Designing a minibinder for a papain-like cysteine peptidase

Target sequence: MNSSYERFESLGDNCEFSFFLRDQGIDNGSLFKWTLIKNYNSLLNLVKNDFKNLYQLENLEPSWSDMVLDKENDICFHTEMFSDQVNGEWTWRYSSDKNKEIHNNETQKINYLIEKIRKSIVNEEKIFVVKRNDNTIDTEVLELSEYLSTIGACKILYVKSSNTDSQLGNIEKHSDNLYVSYITRFADYSTADNYSKEGWELIINNALEVM

Starting binder: MPIKSINEEDIQSIRNAVKAHAKEQGKNLSEEEIDKLVEEFKEFILENGPNLTSEEELEELIEKSKKFLKEHLGPPPDFIEMGIADLLERAARR

All structures and binding effects below are computed predictions, not measurements.

1. Q: Can the F79H variant out-bind the starting design? A: It is predicted to. Binder position 79, in helix 4, rests against the target's loop residue S190 whether it holds phenylalanine or histidine. The contacts therefore do not explain the gain, though a more polar side chain may suit the neighbouring serine. This variant becomes the template, the best design so far, on which the next substitution is made.

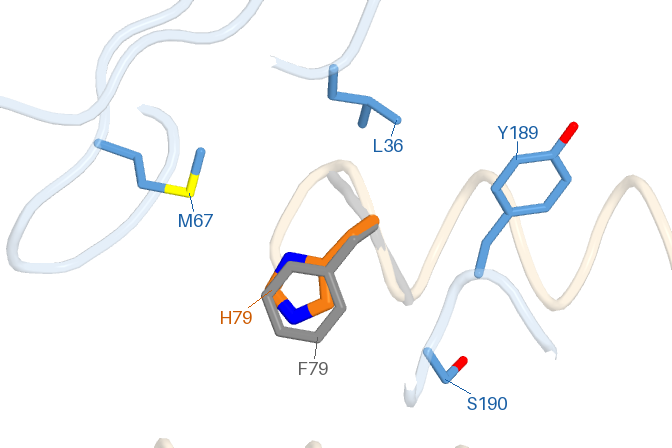
F79H near target L36, M67, Y189 and S190, with the old side chain in gray, the new one in orange and target residues in blue. Here and below, any dashes link polar atoms that lie close in one sampled model; a bond that most other predictions lack is treated as absent in the text.

2. Q: How does E24M change affinity for the target? A: The prediction is that it raises it. In binder helix 1, E24 lies against the target's strand residue W64 and forms a hydrogen bond to it. Methionine gives up the bond but keeps the packing, and binder M82 gains contact with target K38. A flexible, nonpolar side chain plausibly suits the broad tryptophan ring better than a charged one. M24 joins the template.

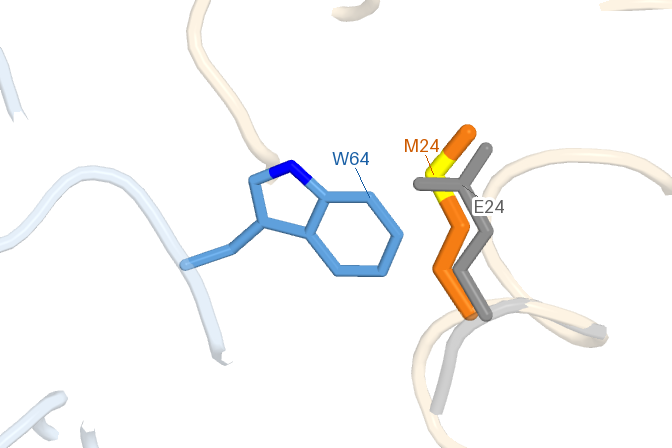
E24M beside target W64.

3. Q: Rate A17Q: helps, hurts, or neutral? A: It hurts predicted binding badly. Alanine and glutamine alike only graze target S190 from binder helix 1. Elsewhere, binder H79 loses its contact with S190, while binder M82 picks up target R132. The longer side chain may crowd this spot and shift helix 4, adding no useful contact of its own. The template keeps A17.

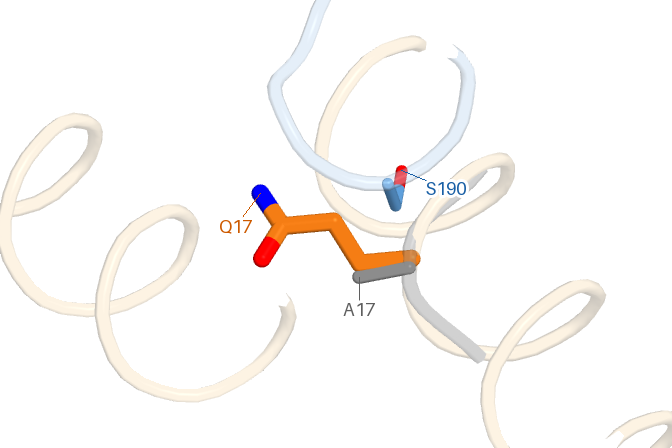
A17Q beside target S190.

4. Q: What is the binding consequence of A20S together with D78P? A: Enhanced binding is predicted. In binder helix 1, A20 only skims target S190 and T191, whereas serine donates or accepts a hydrogen bond at the S190 backbone. In helix 4, D78 touches target C76 and K38, with a salt bridge to K38 and a hydrogen bond to S63. Proline trades those polar links for packing against target L36, S63, M67 and C76, a largely nonpolar patch that should suit its ring. Binder E81 now bridges to target K38 and binder E89 to target R132, while binder M82 leaves K38. Both substitutions enter the template, and this variant cannot divide the credit between them.

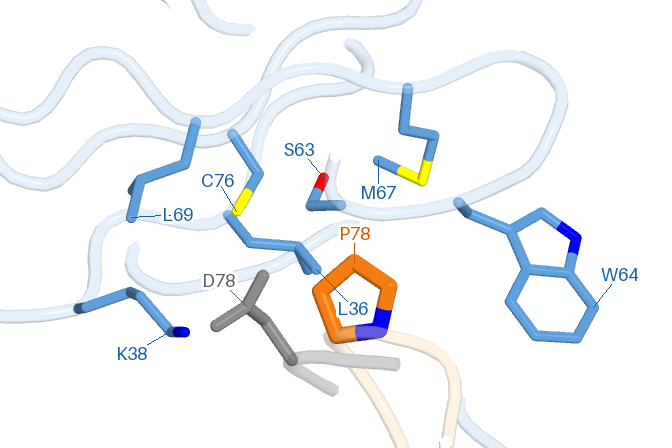
D78P among target L36, K38, S63, W64, M67, L69 and C76.

5. Q: Would S13N with M24H tighten or loosen the grip on the target? A: Loosen it greatly, according to the prediction. Both sit in binder helix 1. S13 hydrogen-bonds to the target's loop residue D188, while asparagine merely rests against it. H24 still meets target W64, as methionine does. Binder P78 gains contact with W64, but binder D86 ends up near the like charge of D188. The lost bond, that repulsion and a more polar partner for the tryptophan could each contribute. Neither substitution is kept.

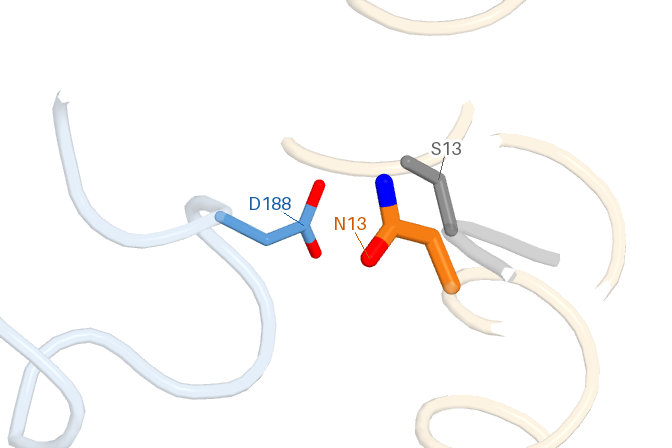
S13N beside target D188.

6. Q: Does I80M weaken the interaction between binder and target? A: Yes, the modelled interaction weakens. I80, in binder helix 4, sits against target S190, and methionine makes only a glancing contact there. Binder P78 gains contact with target W64, yet the variant still falls behind. A long, flexible side chain may fit this site less well than a compact, branched one. The template keeps I80.

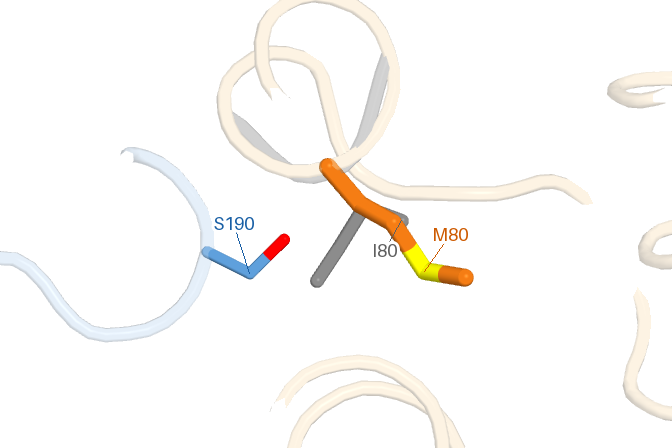
I80M beside target S190.

7. Q: Can the H79D variant out-bind the template? A: No, it is predicted to tie. In the current template, H79 in binder helix 4 touches target L36 and S190; aspartate retains only L36. Neither the ring nor its contact with S190 seems essential. Both histidine and aspartate are more polar than the original phenylalanine, which fits the idea that this position welcomes polarity. H79 stays.

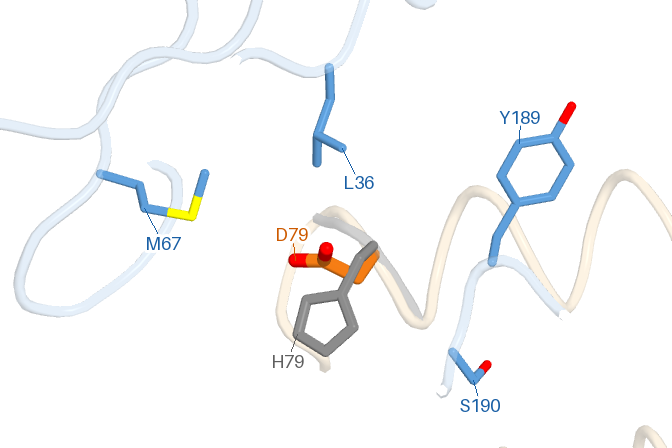
H79D near target L36, M67, Y189 and S190.

8. Q: How does Q25T change affinity for the target? A: It probably leaves the computed affinity unchanged. From binder helix 1, Q25 lies against target W64 and hydrogen-bonds to the target's strand residue Q85. The shorter threonine loses the bond and only brushes W64. These contacts apparently add little, perhaps because water can satisfy an exposed glutamine about as well. The template keeps Q25.

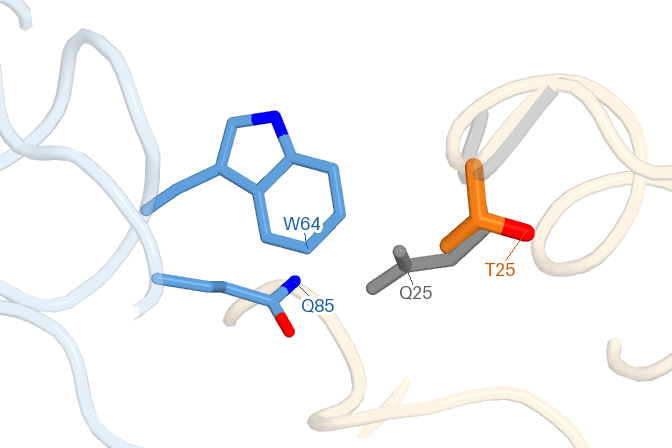
Q25T near target W64 and Q85.

9. Q: Rate M24W: helps, hurts, or neutral? A: Neutral, in the prediction. Tryptophan at this binder helix 1 position leans on target W64 just as methionine does and finds no new partner. The site evidently has room for a large ring, but methionine may already supply the useful nonpolar contact. M24 stays in the template.

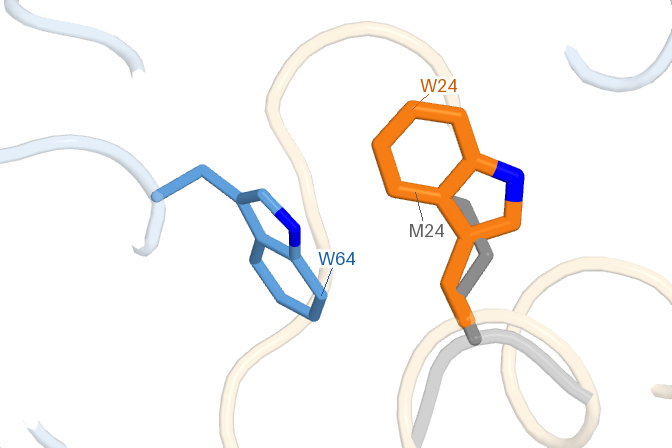
M24W beside target W64.

10. Q: What does P78E mean for binding to the target? A: Reduced binding is predicted. Glutamate in binder helix 4 keeps the contact with target C76 and forms a salt bridge to target K38, but gives up proline's contacts with L36, S63 and M67. The bridges from binder E81 to target K38 and binder E89 to target R132 disappear, as does the contact between binder P75 and target G88. Binder N16 gains target T191. An acid here seems only to take over K38 from E81 while leaving the nonpolar patch less covered. The template keeps P78.

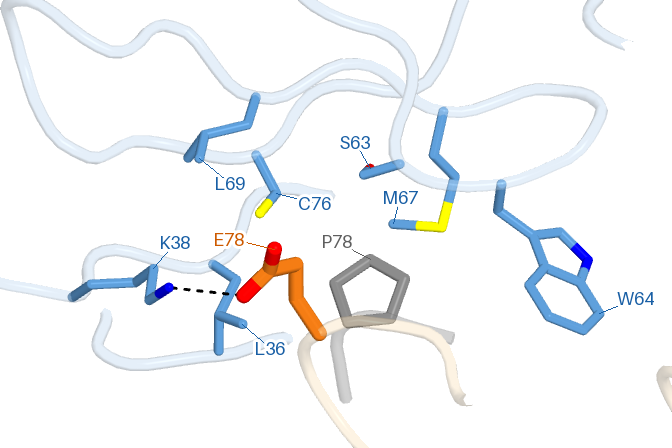
P78E among target L36, K38, S63, W64, M67, L69 and C76.

11. Q: Would Q12E with I80V tighten or loosen the grip on the target? A: They are expected to tighten it. In binder helix 1, Q12 has no lasting target contact, and glutamate only grazes target D188. In helix 4, valine touches target S190 more lightly than isoleucine does. The new contacts appear elsewhere: binder N16 meets target T191, and binder S20 settles against S190. The smaller valine may let helix 1 sit closer to this target loop, although the variant does not isolate either substitution. Both join the template.

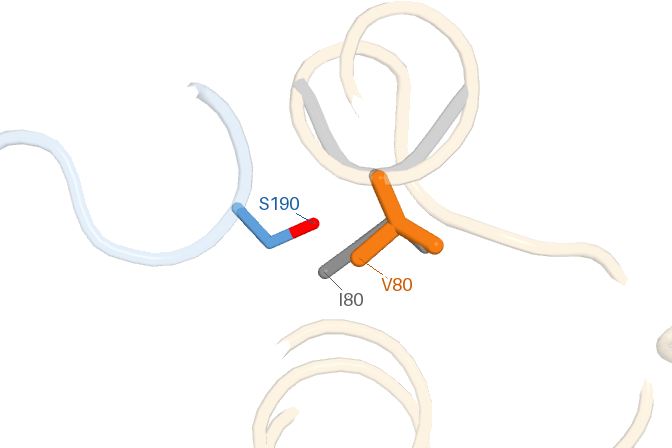
I80V beside target S190.

12. Q: Does K70Q weaken the interaction with the target? A: No, the predicted interaction is essentially unaffected. K70, in binder helix 3, forms a salt bridge with the target's E89. Glutamine loses it and just brushes target G88. The bridge seems dispensable, as is common for charge pairs exposed to water. The template keeps K70.

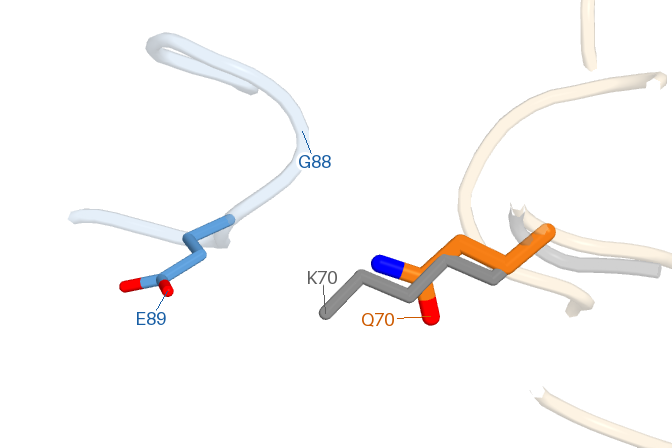
Binder K70Q near target G88 and E89.

13. Q: Can the binder's E89K variant out-bind the template? A: No, the prediction is a tie. Binder E89, in helix 4, bridges to target R132 but also lies near the negative target D134. Lysine removes both the bridge and that repulsion, then faces the like charge of R132. With opposite charges close together on this target loop, either sign may bring offsetting effects. Binder E89 stays.

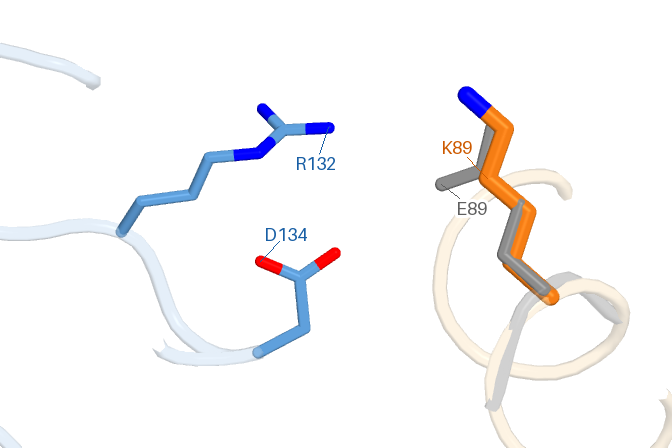
Binder E89K near target R132 and D134.

14. Q: How does the binder's E89D substitution change affinity? A: Predicted affinity stays about the same. The shorter acid in helix 4 loses the salt bridge to target R132 and remains near the like charge of target D134. Simple charge bookkeeping would suggest a penalty, so this tie, alongside the lysine result, implies that the position contributes little either way. The template is unchanged.

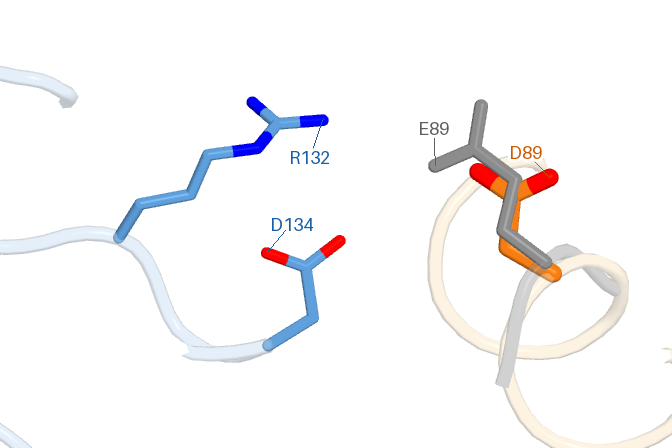
Binder E89D near target R132 and D134.

15. Q: Rate V80S: helps, hurts, or neutral? A: It is predicted to hurt a great deal. Serine in binder helix 4 skims target S190 much as valine does, but helix 1 loses contacts: binder S20 loses both its packing and its backbone hydrogen bond with S190, and binder N16 leaves target T191. New contacts from binder M82 to target D13 and binder R93 to target T136 do not compensate. Valine's nonpolar bulk may hold the binder's helices in the arrangement that fits this loop. V80 stays.

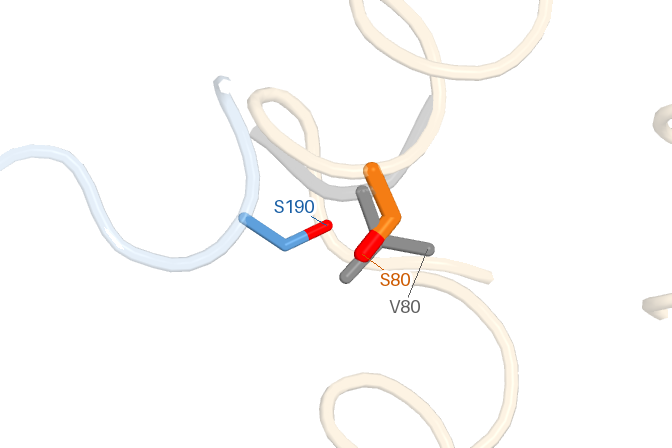
V80S beside target S190.

16. Q: What is the binding consequence of E12V? A: Binding is predicted to be unaltered. Glutamate and valine both make only marginal contact with target D188 from binder helix 1. The charge at position 12 thus appears unnecessary, which hints, without proving it, that I80V matters more in the gain from Q12E with I80V. The template keeps E12.

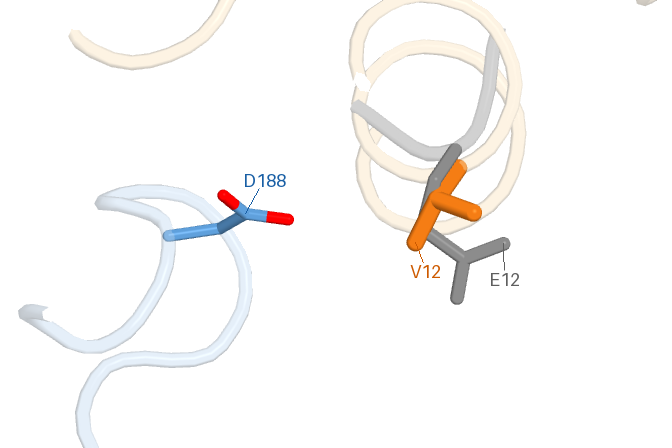
E12V beside target D188.

17. Q: Would M24F with V80I tighten or loosen the grip on the target? A: Loosen it, as modelled. Phenylalanine in binder helix 1 keeps methionine's contact with target W64. Isoleucine in helix 4 presses more fully on target S190 than valine, while binder N16 loses target T191. That reverses a contact gained when valine arrived, and tryptophan is tolerated at 24, so isoleucine is a plausible cause. The pair does not separate the two effects, however, and neither is kept.

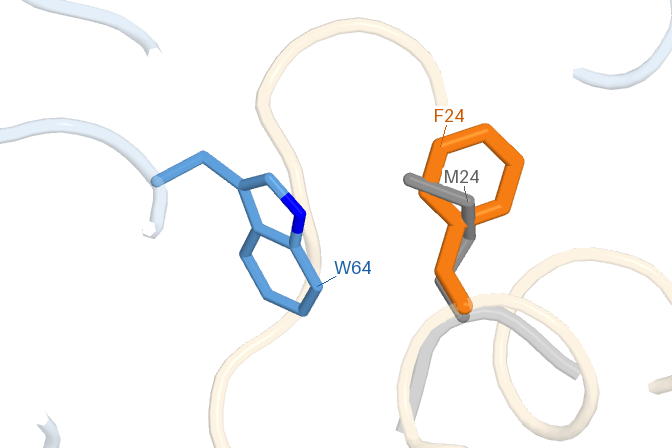
M24F beside target W64.

The best design overall is the variant from trial 11, carrying Q12E, A20S, E24M, D78P, F79H and I80V. It is predicted to bind far better than the starting design, with a confidently modelled interface.

Final binder: MPIKSINEEDIESIRNAVKSHAKMQGKNLSEEEIDKLVEEFKEFILENGPNLTSEEELEELIEKSKKFLKEHLGPPPPHVEMGIADLLERAARR

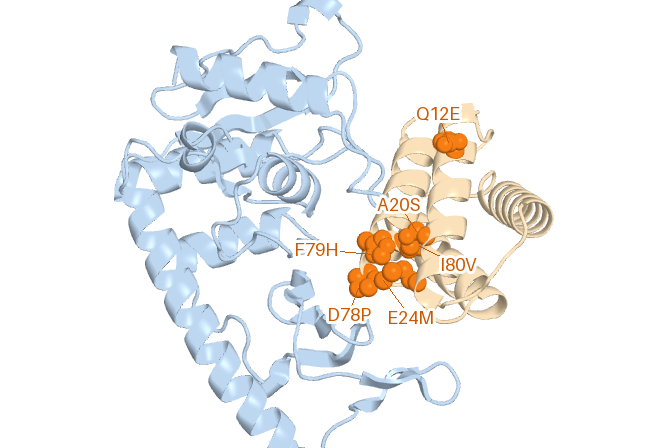
The whole final complex, with the target in pale blue, the binder in pale orange and side chains that differ from the start as orange spheres.

What does this target want from a binder? The predictions favor a close fit to two regions. Along the target loop from D188 to T191, they favor small or polar residues in binder helix 1: S13 and N16 bonding to D188, S20 bonding to the S190 backbone, and alanine at 17. Beside them, helix 4 does best with a compact, nonpolar valine at 80 and a polar histidine or aspartate at 79. The preferences at 13 and 20 rest on paired substitutions and are less certain.

Around target W64, M67, C76 and L36, the predictions favor nonpolar cover: methionine or tryptophan at binder position 24, and proline at 78, with binder E81 pairing with target K38. Binder P75, P77 and M82 also line the interface, but no variant tests them.

The predictions argue against glutamine at binder position 17, an acid at 24 or 78, and serine or methionine at 80, as well as the pairs S13N with M24H and M24F with V80I. Binder positions 12, 25, 70 and 89 tolerate the substitutions tried, even when a hydrogen bond or salt bridge is lost, so the predictions favor attending to fit at the two main regions over those polar links.